# Reshaping a minibinder against ferrous iron transport protein A

The target is ferrous iron transport protein A from Psychrobacter.

Target sequence: MSITIIPSQNTTTDTSTFSDNKTTSSPVCSLLDFDKRQPAIIDEIVANSRFGEIDGAISQRLKDLGFLPNTLIHIVAKGLFGKPPYAVQLSTGAQFSLRADELIKIQCRAVT

Starting binder sequence: SRKNRLIVEAVIIVLKRIRKKAKSKRDRRRVKRAIKRVKKLAKTMNVDDEDFQYDVQQTILDLLHKLGIKFLDFLALVKKQYKKLAN

A model of the two together, with the target as the first chain:
């Protein structure tokens, strides 16, 4: 069960992301772009201009809740109403609802 | 929208079933409070509003964590109940 399956044989994920980067780590992308149940590691919380003046307060709230670098996280479900907010779970077991604009702020890499 | 109102109704029905099956008074009170909060949110906010949907979902997640119930299991029950209501 440890094999990462690419069900539609997506050629972009197999070659271009790995070939274009000289590092051995997974590329960093928004948590919004992760699949359900795919484990992710938080890299950093980035700014989102859609929040305007309150963006810094949003970032600090996320950090206070435990969204910190090197923390494991995954998407449990894509929402009770079928769209964001998503339900996410930190490695501590704590679960949170995150809006799409909040998910964008959480930059992650896949677990290798 | 009609869909979102039926989802909220399904959520409440499933919560009532969980309350009935709860073995402890503490857990029954926890579920009762969550039902009350969902109903209050539905009365005071628009069910299509992202903030409403956020508040309901977080209420459910917090409750299910305390009860040891997986969110995906709860979601499956809600989807089943929604189909019954929508027909």
């Amino acid at each position: 069960m440890s094999i990462t399956i690419i069900p539609s044989q997506n050629t972009t994920t197999d070659t271009s992301t790995f070939s274009d980067n000289k590092t051995t780590s997974s590329p960093v992308c928004s948590l919004l772009d992760f699949d359900k149940r795919q484990p992710a590691i938080i890299d950093e919380i980035v700014a989102n201009s859609r929040f305007g003046e309150i963006d810094g307060a949003i970032s600090q709230r996320l950090k206070d809740l435990g969204f910190l670098p090197n923390t494991l996280i995954h998407i449990v479900a894509k929402g009770l109403f079928g769209k964001p907010p998503y339900a996410v779970q930190l490695s501590t077991g704590a679960q949170f609802s995150l809006r799409a604009d909040e998910l964008i702020k959480i930059q992650c890499r896949a677990v290798t | 929208s009609r869909k979102n109102r039926l989802i909220v109704e399904a959520v409440i029905i499933v919560l009532k079933r969980i309350r009935k099956k709860a073995k402890s008074k503490r857990d029954r009170r926890r579920v009762k409070r969550a039902i009350k909060r969902v109903k209050k949110l539905a009365k005071t906010m628009n069910v299509d509003d992202e903030d409403f949907q956020y508040d309901v979902q977080q209420t459910i997640l917090d409750l299910l964590h305390k009860l040891g119930i997986k969110f995906l299991d709860f979601l499956a029950l809600v989807k089943k109940q929604y189909k019954k209501l929508a027909n």

Nothing here is measured in the laboratory: every structure and outcome is a computational prediction.

## Helix 3 and the target strand around S97

The first variant, E50Q+Q57S, lowers predicted affinity relative to the starting design, which remains the incumbent, or best so far. Binder Q57 hydrogen-bonds to target S97 and the backbone of L80 and P85; serine, probably too short, only rests against P85. The pose also shifts, and binder D51 loses its salt bridge to target R99.

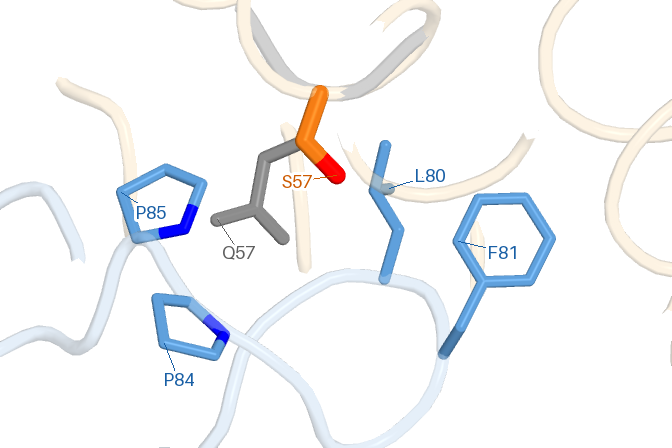
Q57S near target L80, F81, P84 and P85, with the old binder overlaid on the new pose, the old side chain gray, the new orange and target residues blue. Only one of the repeated predictions is pictured each time, with dashes for its possible hydrogen bonds; the description keeps to bonds found in a majority of the models.

With Q57Y+F71L, predicted affinity falls. Tyrosine touches a broader patch but gives up the glutamine's hydrogen bonds, while the smaller leucine on helix 4 keeps target V76 and loses A77, L80 and A87. Either loss could be responsible.

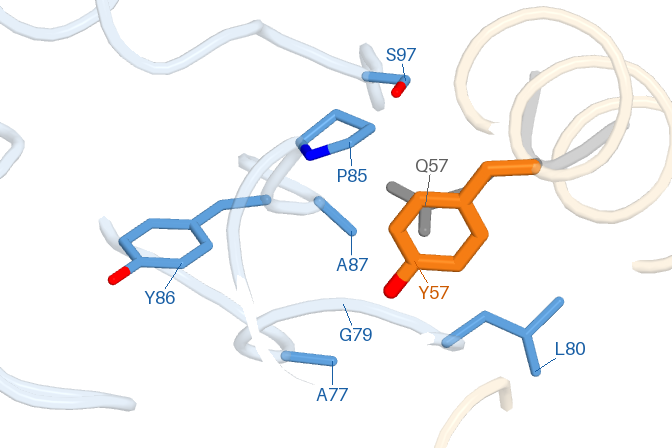
Q57Y among target L80, P85, Y86 and S97.

E50D+Q58L is less likely to bind, by the model. Binder D50 gains a salt bridge to target K83, but leucine cannot reproduce the hydrogen bonds from binder Q58 to target S97, which may be the greater cost.

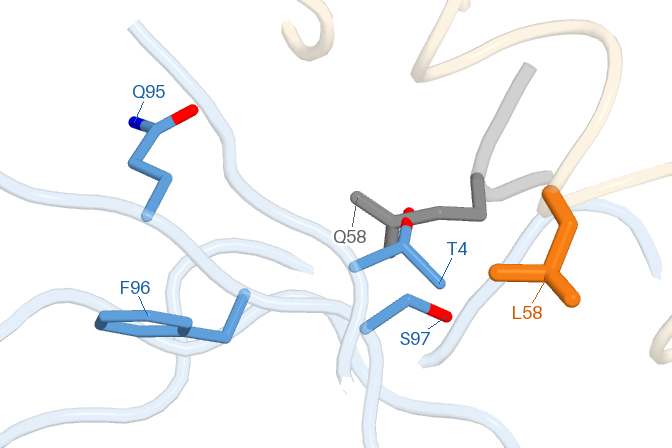
Q58L beside target Q95, F96 and S97.

## The flanking helices and the target's F81 loop

K3R+L72E raises predicted affinity and becomes the incumbent. On helix 1, arginine hydrogen-bonds to the backbone of target F81, where lysine had no stable contact. On helix 4, glutamate lies against target V76 as leucine did. The new bond is a plausible cause, though neither swap is tested alone.

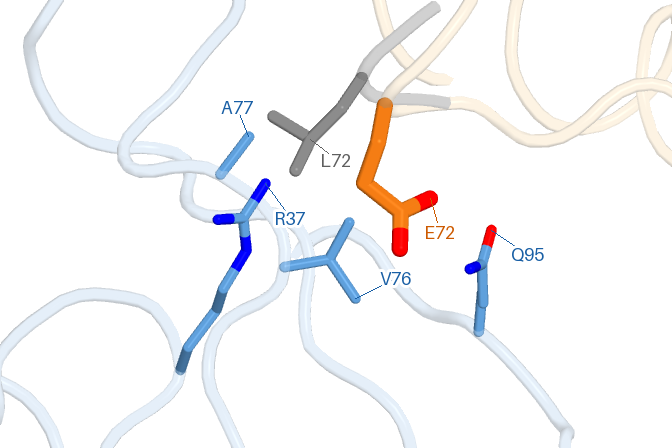
L72E near target R37 and V76.

Predicted affinity falls sharply with E50D+Q53S. Binder position 50 trades contact with target R99 for a salt bridge to K83, and serine still meets target F81. Elsewhere, binder Q58 loses a hydrogen bond to target S97, so the damage may be partly indirect.

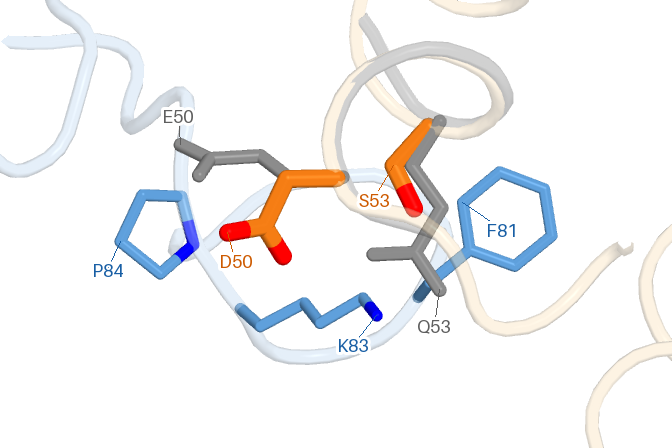
Q53S and E50D near target F81, K83 and P84, with the old binder overlaid on the new pose.

E50D+Q53Y is also far less likely to bind, by the model. Tyrosine keeps the contact with target F81, but the shorter acid at binder position 50 leaves target R99 and finds no lasting partner. A new salt bridge between binder E72 and target R37 apparently cannot compensate.

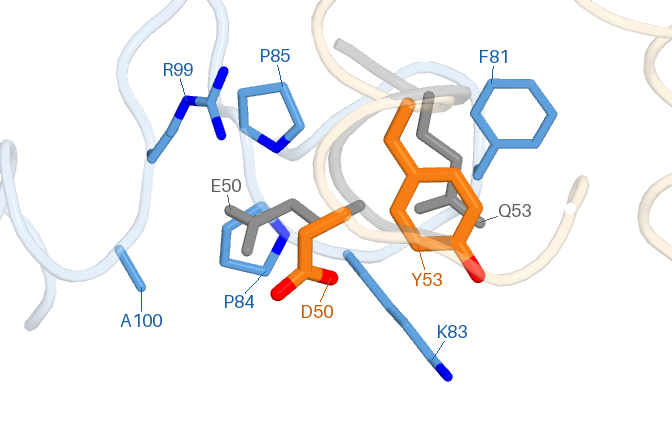
Q53Y and E50D with target F81, K83 and R99.

For I7Y+Q58N, predicted affinity drops steeply. In the incumbent, I7 sits against target F81 and Q58 hydrogen-bonds to target S97. The variant cannot be placed reliably on the target, so its contacts offer no explanation.

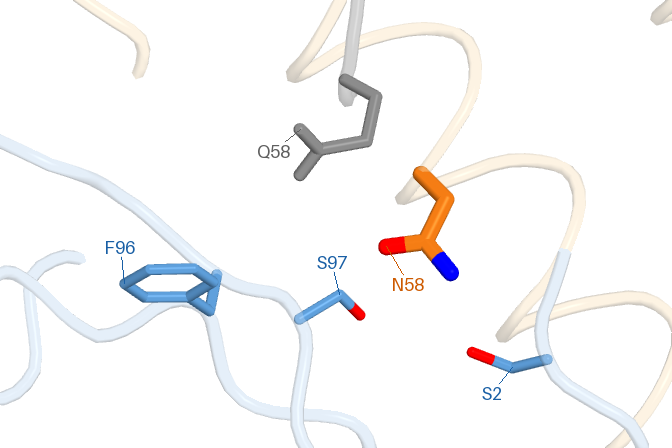
Q58N near target F96 and S97.

## Helix 3 over target P85

Y54V raises predicted affinity and is carried forward. Valine keeps the tyrosine's contacts with target P85 and R99 but no longer leans on S97. Binder Q57 now settles against target S97 and hydrogen-bonds to the backbone of target Y86. The smaller side chain probably lets helix 3 seat better, outweighing some lost contact with target F81 and a lost hydrogen bond from binder Q58.

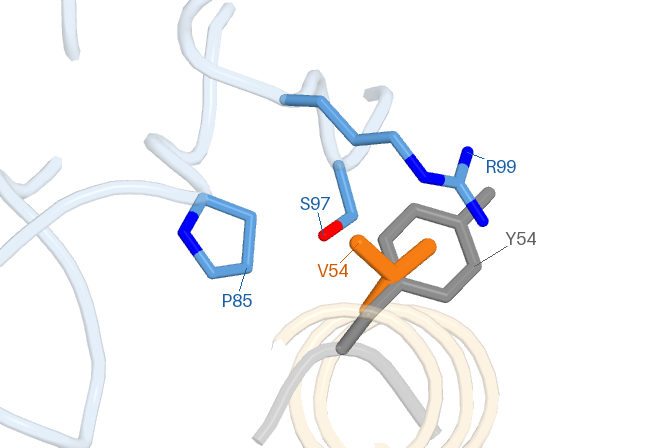
Y54V against target P85, S97 and R99.

I7G+Q53W is more likely to bind, by the model, and takes over as incumbent. Tryptophan lies against target P85, and aromatic rings generally pair well with proline. Both swapped positions let go of target F81, as do binder N4 and V8, while binder R3 trades its hydrogen bond there for packing. Binder Q57 gains target A87, and binder V78 gains target L80. The benefit cannot be assigned to either swap alone.

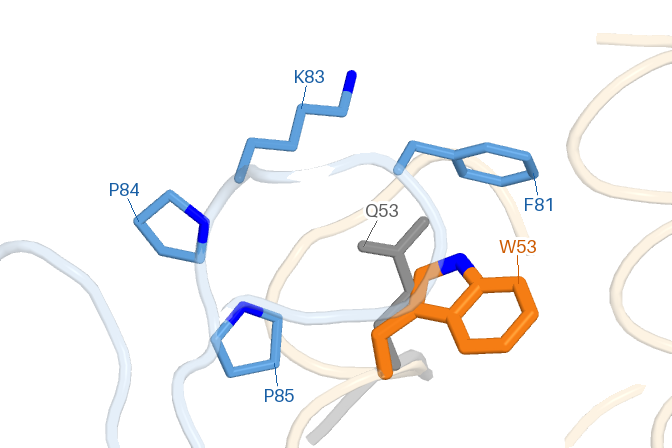
Q53W beside target F81, P84 and P85.

## The target's strand surface and neighboring loops

L61W sends predicted affinity sharply down. Binder L61, on helix 3, nestles among target A87, Q95, F96 and S97, whereas tryptophan retains only Q95. Binder V54 and Q58 also lose hydrogen bonds to that strand, suggesting that the bulky ring pushes the helix out of place.

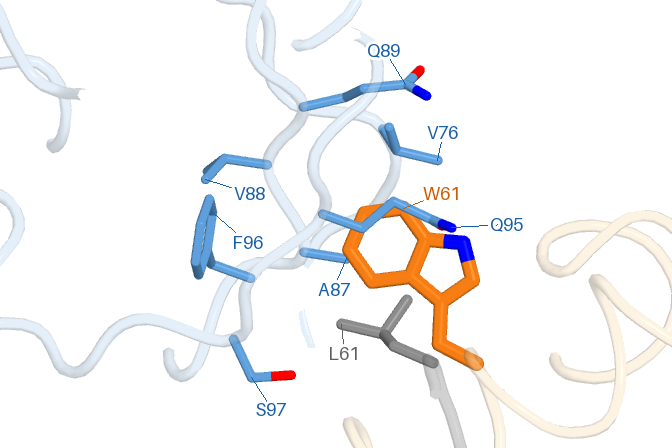
L61W among target A87, Q95, F96 and S97.

F71Y+Y82Q leaves predicted affinity about level, and the incumbent stays. On helix 4, Y71 keeps target A77 and A87 and adds V76, while binder Q82 only grazes target F81, which the tyrosine had rested against. Gains and losses may cancel.

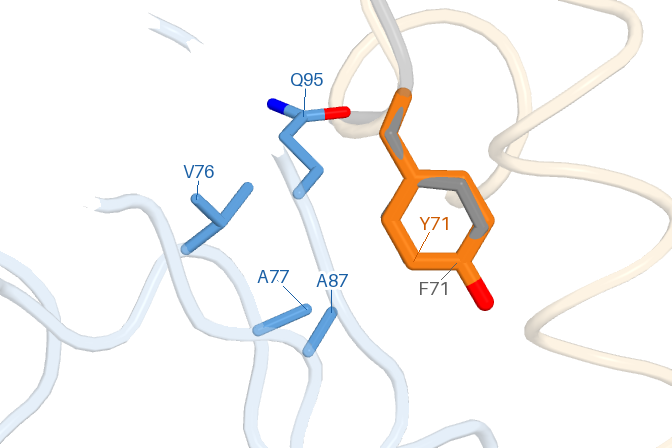
F71Y beside target V76, A77 and A87.

By the model, D51Q+W53I is far less likely to bind. The salt bridge from binder position 51 to target R99 becomes a hydrogen bond from a neutral side chain, and isoleucine meets target P85 without tryptophan's broad face. Lost charge and lost aromatic surface could both contribute.

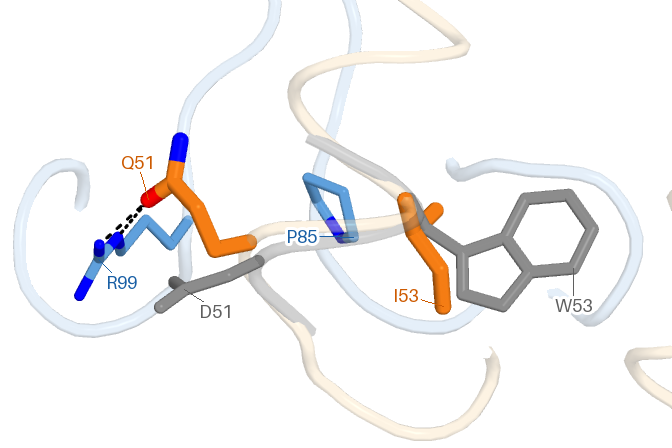
W53I and D51Q with target P85 and R99.

## The rim of the interface

Predicted affinity is essentially unchanged by R3K+V31I, so neither swap is kept. Lysine lies against target F81 as arginine does, without the close approach to positively charged target K83. Binder position 31, on helix 2, has no lasting target contact in either form.

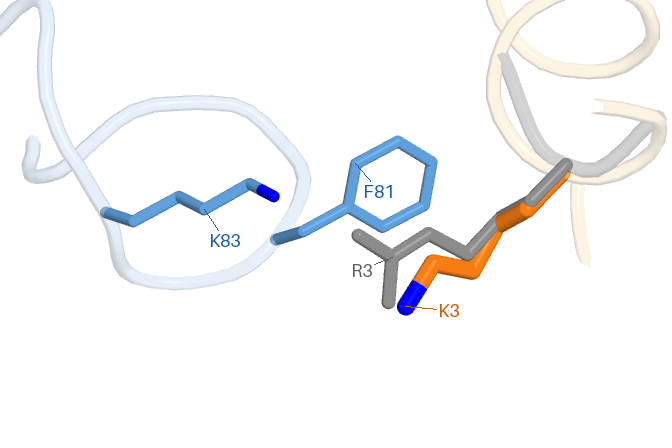
R3K near target F81 and K83.

E72W+K79I lowers predicted affinity. Binder E72 forms a salt bridge with target R37 and rests on V76, but tryptophan only brushes them. Isoleucine likewise gives up most of binder K79's contact with target L80. Added hydrophobicity seems of little use when the side chains fail to settle on the target.

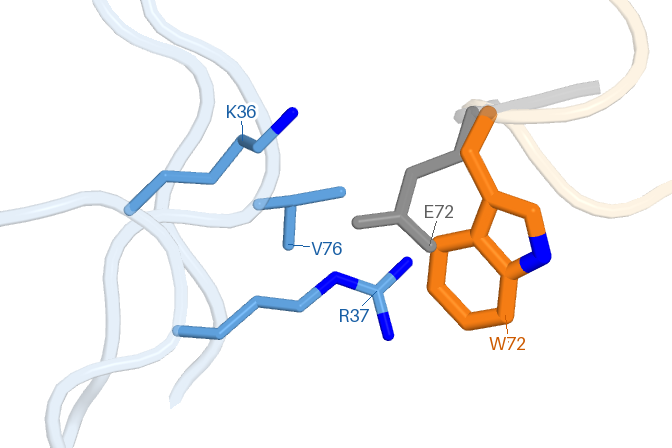
E72W near target K36, R37 and V76.

With N4V alone, predicted affinity falls. Asparagine and valine both merely skim target F81 from helix 1, so the contacts do not explain the result.

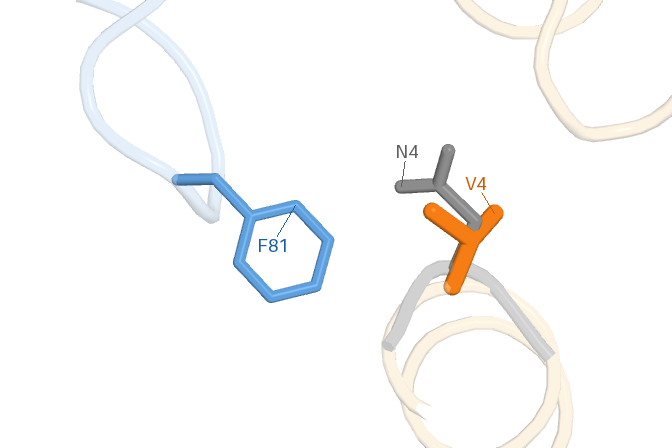
N4V beside target F81.

## Along the target from Q95 to A100

R3E+V54Y brings a large fall in predicted affinity. Glutamate nearly loses the arginine's contact with target F81. Tyrosine again leans on target S97, but the hydrogen bond from binder position 54's backbone to that serine disappears, as does binder Q58's bond to target Q95. This fits the earlier preference for valine, although R3E may share the blame.

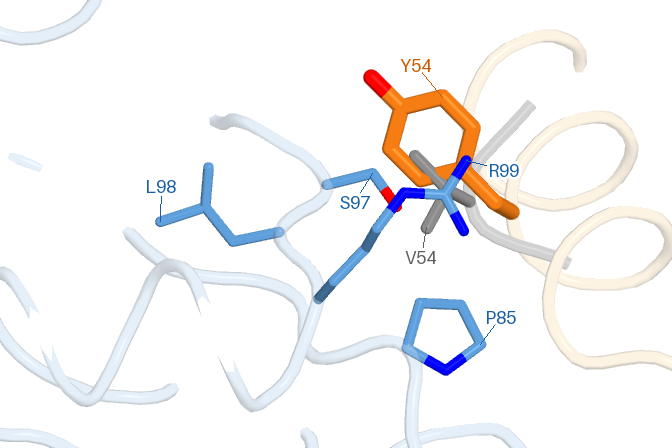
V54Y against target P85, S97 and R99.

The model makes E50V+D51W far less likely to bind. Binder E50 lies along target P84 and R99 and hydrogen-bonds to the backbone of A100; valine makes only glancing contacts. Tryptophan touches target R99 but cannot replace the salt bridge from binder D51. Together, the acids appear better suited to this positively charged spot.

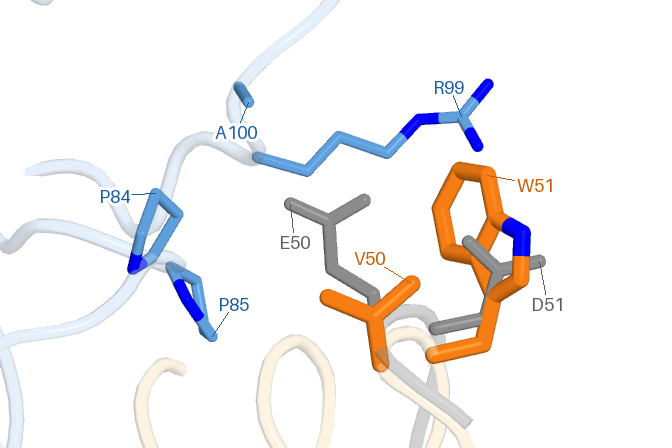
E50V and D51W near target P84, P85, R99 and A100.

Predicted affinity falls with L61F+L75F. Binder F61 keeps all the leucine's partners, and F75 extends from target L80 to A77 and G79. Yet binder V54 and Q58 lose hydrogen bonds to target S97 and Q95, respectively. The same bonds vanish with L61W, hinting that bulk at position 61 disturbs them.

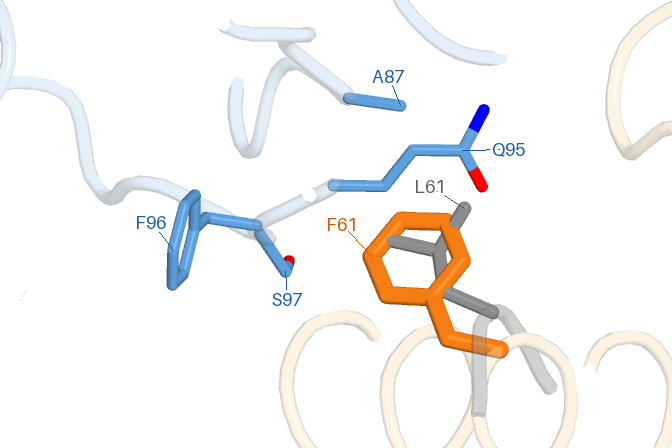
L61F among target A87, Q95, F96 and S97.

E50L+V54N is less likely to bind, by the model. Asparagine keeps target P85 and R99 and hydrogen-bonds to S97, but leucine loses the glutamate's bond to target A100 and most of its packing. Binder Q57 and Q58 also lose packing, so the helix may sit less snugly.

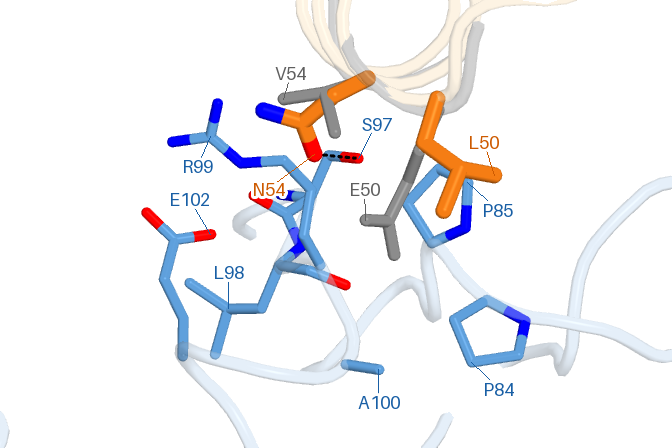
V54N and E50L near target P85, S97, R99 and A100.

## The whole interface

The best design overall carries K3R+I7G+Q53W+Y54V+L72E. Its predicted affinity is far above that of the start, and its interface is modelled with confidence.

Final binder sequence: SRRNRLGVEAVIIVLKRIRKKAKSKRDRRRVKRAIKRVKKLAKTMNVDDEDFWVDVQQTILDLLHKLGIKFEDFLALVKKQYKKLAN

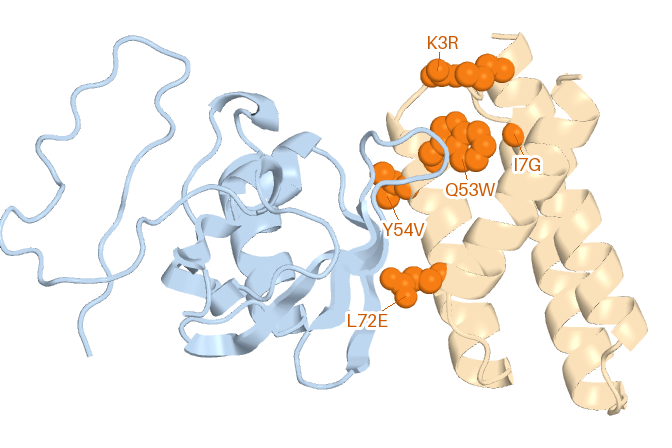
The final complex, with the target pale blue, the binder pale orange and side chains that differ from the start as orange spheres.

The predictions favor a binder whose helix 3 fits closely against target P85 and the strand from Q95 to S97. On that helix they prefer valine to tyrosine at 54 and leucine to tryptophan at 61, both shown by single swaps. Paired swaps suggest keeping hydrogen-bonding glutamines at 57 and 58, tryptophan at 53 over target P85, and glutamate at 50 with aspartate at 51 beside target R99.

On the flanks, the favored design sets an aromatic ring at binder 71 against target A77 and A87, an acid at binder 72 near target R37, and binder L75, V78 and K79 around target L80. Binder Y82 and a long, basic side chain at position 3 meet target F81.

The predictions discourage aromatic bulk at binder 54 or 61, valine at 4, and replacing the interface's acids or its glutamines at 57 and 58. A larger side chain that touches more of the target can still lower predicted affinity when hydrogen bonds along helix 3 are lost with it.